Mutating a minibinder against a Pedobacter cupin protein

The target was a cupin type-2 domain-containing protein from an unclassified Pedobacter, possibly a single domain of it. Its site combined a methionine-rich helix, a strand bearing isoleucines, and neighboring loops. All structures and binding effects described here were predicted, and none were measured.

Target sequence: MNSFWLFNSKLEIIGDLERTGTAFDIVEGIFPPGTQSPVHIHSQYSETIYVVEGNLTVYIPGESKELKAGDTYFIPTNVPHCLINPSTDASCKALAVASTNGFSKLIRAVGLPVVEGEDSPAGQHDMALAMQIMAEVGDSIIAPPGSRP

Starting binder, 69 residues: QEEDEEEKKIKQLVYLIMYGFYNNFKDMEEYLLKVLKKLGYDKDGRKLAIKYMKEYYKKYGYPDFKFIQ

Predicted structure:
């Protein structure tokens, strides 16, 4: 099983320790129109974003960057950030390359399986488990969606 | 302002639930209470979590900023 809903985002683990034997993750994400992540921090891995299709805006302290297809952005470990799909009608497809397996561990533990023909299972994620796993992989959320770092 | 570790965990849970309930904002308070009870928070911790959720809902205009107009 390599395809999951993590809340409203559809994720596929293209490579991680389990699937490909790699110590880093490659994850493809599809982000619906208007998606805004919370402001969050990864204390155990860096993240490189590559936009495949659509648009994605990245915010870090003191900077924002609009990414379009073919653009990349590097988010160092411990840097607060949020990601926004600014489109009102188009999804964004992007790759995330994480420098450890922290991201895939979260996805495999908390993510809900993608079932063909079914929409996101909104409200069905185990938030107590999510809090536990986030602590284990060093991820924290410091402000709600709508905030900027 | 300095926060204790328990308060930070309560805030983080509130933020996580606000993110995860993107399709049904009116039930977030009830769900938050269920999760807090499951995690073993006492009455004071639950009261604080609801306070934070109400403050953030007002500040960000849920569902008015539902991943933006």

The binder's first helix lay against target M127, M131, M134 and I141, with its second helix near target A128 and its third near target P144. Each trial altered the template, meaning the best design so far, and only mutations from an improved design were carried forward.

Trial 1 changed Y to F at position 60, in the third helix, where tyrosine touched target P144, G146 and S147. Computed binding held about level, and the template stayed. Phenylalanine kept those contacts, suggesting that the hydroxyl added little.

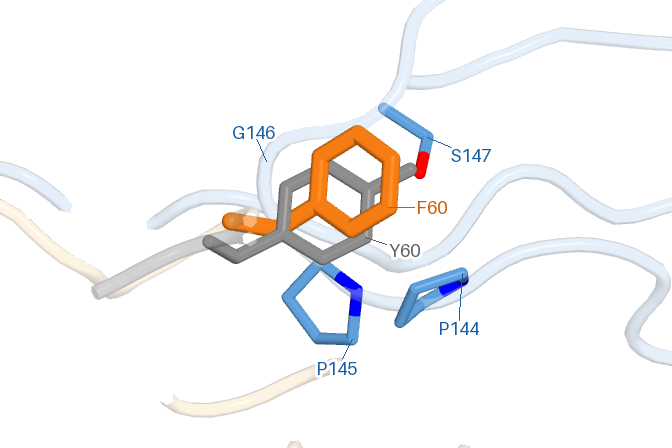
Y to F at position 60, with the old side chain gray, the new one orange, and target P144, P145, G146 and S147 blue. Each close-up shows one of several predicted models, with close polar atoms joined by dashes; some don't hold up in repeat predictions, and the text doesn't count them.

Trial 2 changed Y to L at position 15, a first-helix residue lying along target I141 through P144. The variant scored about even with the template and was not adopted. Leucine reached the same stretch, so a ring seemed unnecessary there.

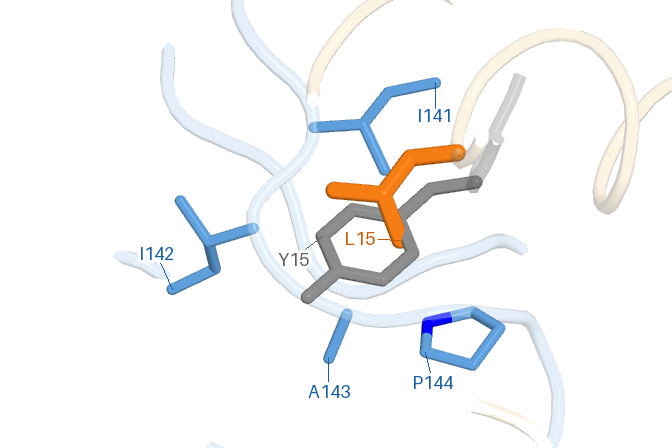
Y to L at position 15, beside target I141 through P144.

Trial 3 paired F to Y at position 21, a loop residue touching target G123, with K to H at position 38, whose lysine formed a salt bridge from the second helix to target D126. Computed binding went down, and the binder could not be placed reliably. Mostly neutral histidine may have sacrificed the charge pairing, but neither mutation was tested alone.

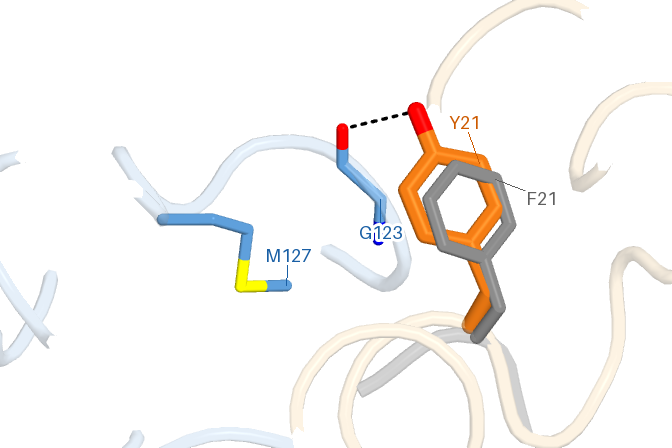
F to Y at position 21, with target G123 and M127.

Trial 4 changed L to R at position 16, where the first helix nestled among target F7, M127, M131, M134 and I141. The variant scored far below the template. No dependable arrangement emerged, probably because this hydrophobic patch could not accommodate a buried charge.

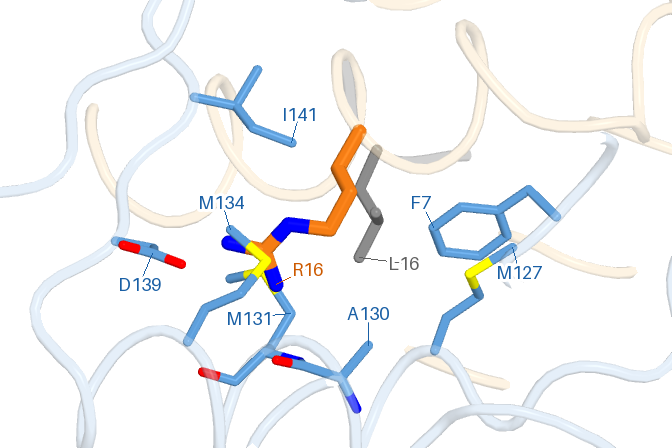
L to R at position 16, overlaid on the earlier pose, amid target F7, M127, M131, M134 and I141.

Trial 5 changed I to V at position 17, a first-helix contact with target M127. It outperformed the template in silico and replaced it. Valine, one carbon smaller, still touched that methionine, so the contacts did not explain the gain.

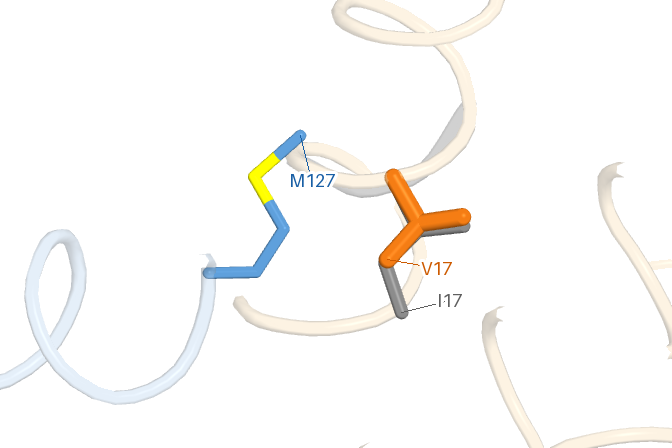
I to V at position 17, beside target M127.

Trial 6 changed L to H at position 13, where the first helix rested against target M131. By the model, this variant was less likely to bind. Histidine kept the contact, but binder Q12 parted from target M131 and M134. A polar ring probably suited the methionine surface less well than leucine.

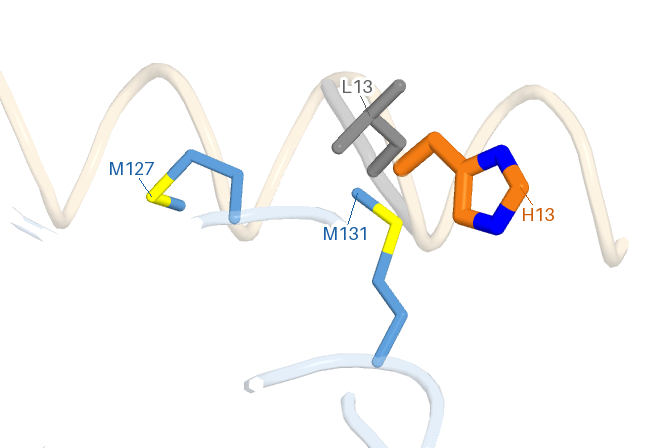
L to H at position 13, with target M127 and M131.

Trial 7 changed V to T at position 35, a second-helix residue touching target A128. Computed binding went down. Threonine met target M127 instead, while binder V17 lost that contact. Since threonine resembles valine in shape, its hydroxyl was the likely liability in these nonpolar surroundings.

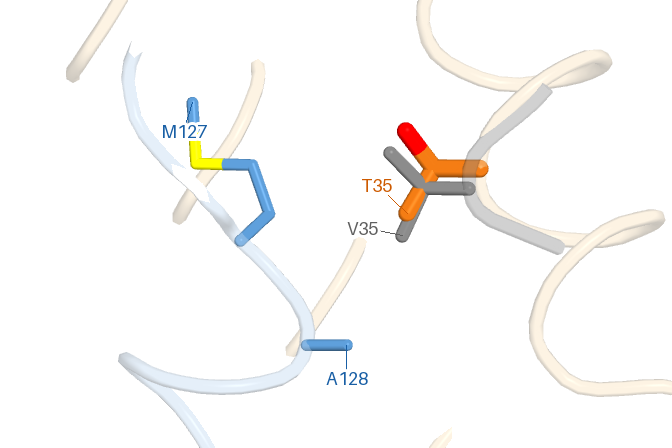
V to T at position 35, with target M127 and A128.

Trial 8 combined Q to E at position 12 with F to I at position 21. The first-helix glutamine had touched target M131, M134 and S140 and hydrogen-bonded to the I141 backbone, while the phenylalanine had touched target G123. The pair scored above the template, and both were carried forward. Glutamate retained glutamine's interactions and also rested against target I141, whereas isoleucine found no consistent partner. Binder Y22 gained hydrogen bonds to target G34 and Q36. Either a better helix fit or a rearranged loop could have been responsible.

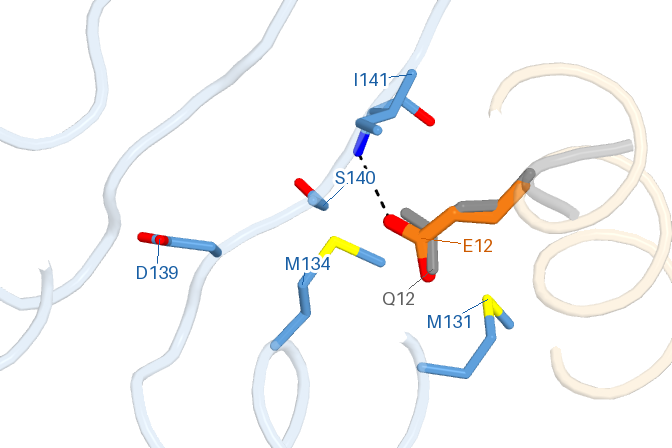
Q to E at position 12, with target M131, M134, S140 and I141.

Trial 9 changed Y to T at position 31. This second-helix tyrosine had leaned on target M127 and hydrogen-bonded to the backbone of H125 and M127. The variant underperformed in silico. Threonine only grazed target M127 and the binder shifted, presumably because the short side chain could not span the gap.

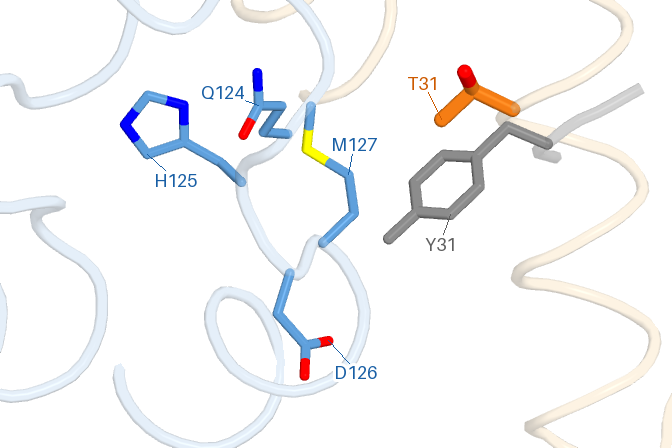
Y to T at position 31, with target Q124 through M127.

Trial 10 changed L to F at position 13, replacing the leucine against target M131. Computed binding went down sharply. Phenylalanine reached both target M127 and M131, but binder K9 lost target M131 and binder E12 lost target M134. As with histidine, a rigid ring may have fitted poorly here.

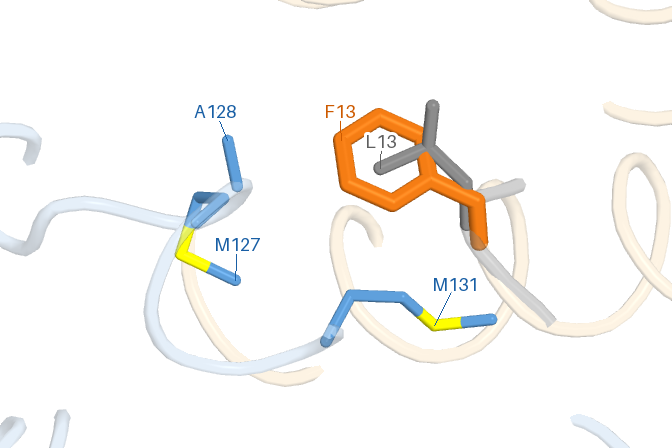
L to F at position 13, with target M127, A128 and M131.

Trial 11 joined E to Y at position 12 with M to W at position 28. Glutamate had hydrogen-bonded to the target I141 backbone, and the second-helix methionine had touched target M127. This design scored far below the template. The binder moved, tyrosine stayed beside target M131, S140 and I141 without the hydrogen bond, and tryptophan made no lasting contact. Either bulky replacement could have disturbed the fit.

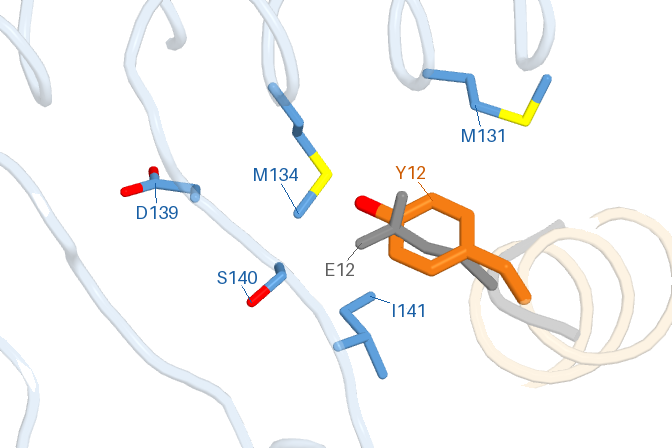
E to Y at position 12, with target M131, M134, S140 and I141.

Trial 12 changed Y to V at position 22 and F to Y at position 25. The loop tyrosine had hydrogen-bonded to target G34 and Q36 and touched P145, while the second-helix phenylalanine had contacted target F7, P121, Q124 and H125. The model rated the variant less likely to bind. Valine merely brushed target N8, and the new tyrosine had no stable partner, so either loss might have mattered.

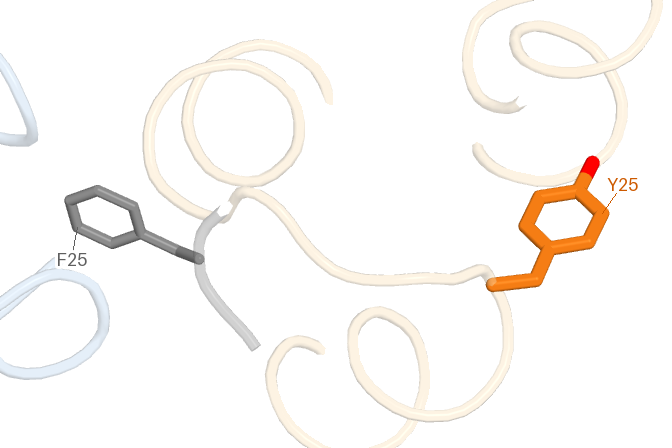
F to Y at position 25, with the old binder overlaid on the new pose and no target residue near enough to draw.

Trial 13 changed Y to M at position 22, again replacing the partner of target G34, Q36 and P145. It underperformed the template in silico. Methionine still touched target Q36 and P145 but made neither hydrogen bond. The cost may have come from losing the ring, although this trial could not separate that from losing the hydroxyl.

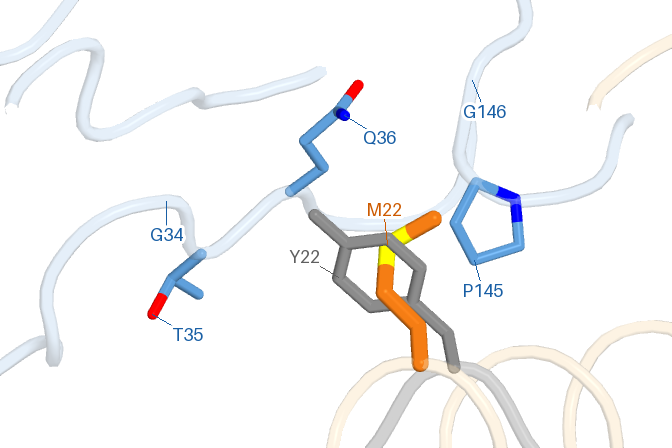
Y to M at position 22, with target G34, Q36 and P145.

Trial 14 combined E to R at position 12, the hydrogen-bond partner of target I141, with M to T at position 18, a first-helix contact with target P144. Computed binding went down steeply, leaving no trustworthy placement. Charge reversal was one plausible cause, and a shorter, more polar residue less suited to a helix was another.

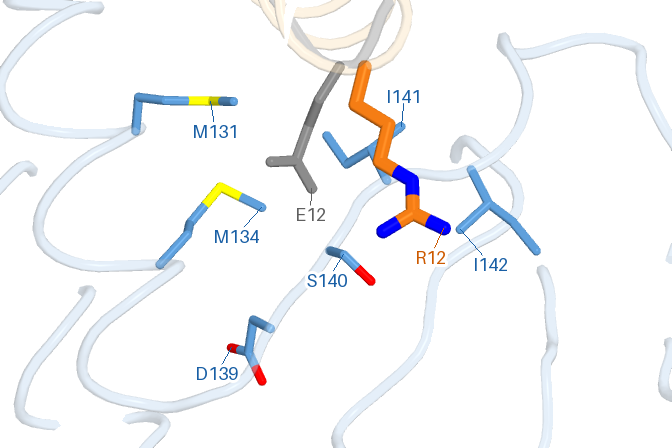
E to R at position 12, with target M131, M134, D139 and I141.

Trial 15 changed V to K at position 17 and Y to A at position 19, both in the first helix. Valine only skimmed target M127 in this template, whereas tyrosine contacted target F7, S37, P38 and P145. By the model, the variant was far less likely to bind, and its position was uncertain. Removing a broad ring, adding charge near methionine, or both could have accounted for this.

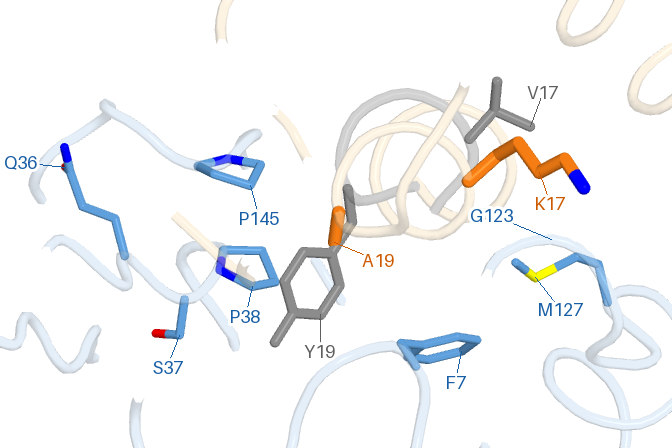
Y to A at position 19 and V to K at position 17, with target F7, S37, P38, M127 and P145.

Trial 16 changed M to R at position 18, which lay against target P144. The design scored below the template. Arginine made only glancing contact with target P145, and the binder shifted. A charged group was probably a poor match for the nonpolar proline rings.

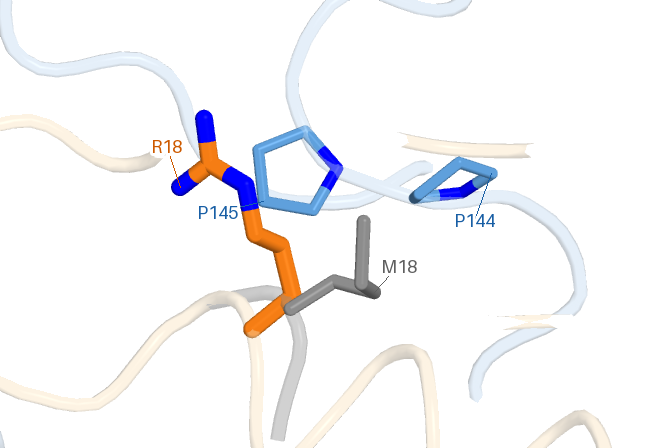
M to R at position 18, with target P144 and P145.

Trial 17 paired E to G at position 12 with L to V at position 13. Both old residues had touched target M131, and glutamate had also bonded to the target I141 backbone. The variant underperformed by a wide margin in silico, with no reliable complex to inspect. Both mutations shortened side chains and could have destabilized the helix, though their effects were not separated.

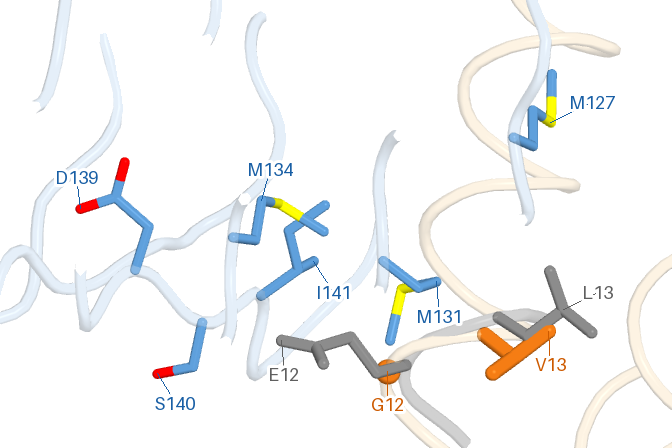
E to G at position 12 and L to V at position 13, with target M127, M131, M134 and I141.

Trial 18 changed Y to F at position 22, where tyrosine touched target P145 and hydrogen-bonded to G34 and Q36. Computed binding went up, and the variant became the template. The binder shifted, bringing phenylalanine against target G123. Binder L16, V17 and M18 gained contacts with target F7, M127 and P145, respectively, although contacts with target M134 were lost. The tyrosine's hydrogen bonds were apparently dispensable, and a ring without a hydroxyl may have allowed a better overall fit.

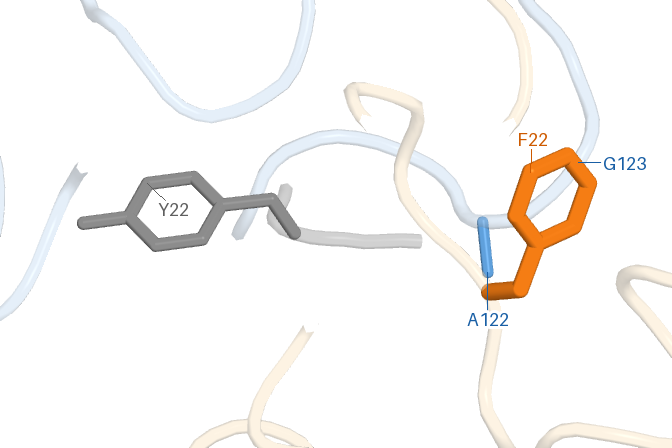
Y to F at position 22, with the old binder overlaid on the new pose, near target A122 and G123.

This last template was the best design and scored far above the start. It carried Q to E at position 12, I to V at position 17, F to I at position 21 and Y to F at position 22.

Final sequence: QEEDEEEKKIKELVYLVMYGIFNNFKDMEEYLLKVLKKLGYDKDGRKLAIKYMKEYYKKYGYPDFKFIQ

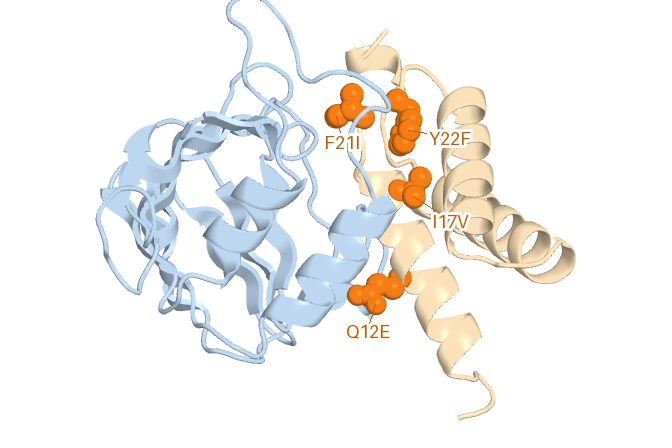
The final complex, with the target pale blue, the binder pale orange and the mutated side chains as orange spheres.

The predictions favored a largely nonpolar first helix, with binder L13, L16 and V17 against the target's methionines and binder M18 and Y19 against its prolines. They also favored binder E12 and Y31, which hydrogen-bonded to the target backbone, nonpolar V35, and a loop carrying I21 and aromatic F22, although E12 and I21 were only introduced together. Binder K38 retained its salt bridge to target D126. Binder position 15 tolerated leucine, and position 60 tolerated phenylalanine. The choices to avoid, by the model, were arginine at binder positions 16 and 18, rings at 13, threonine at 31 and 35, and giving up the ring at 22.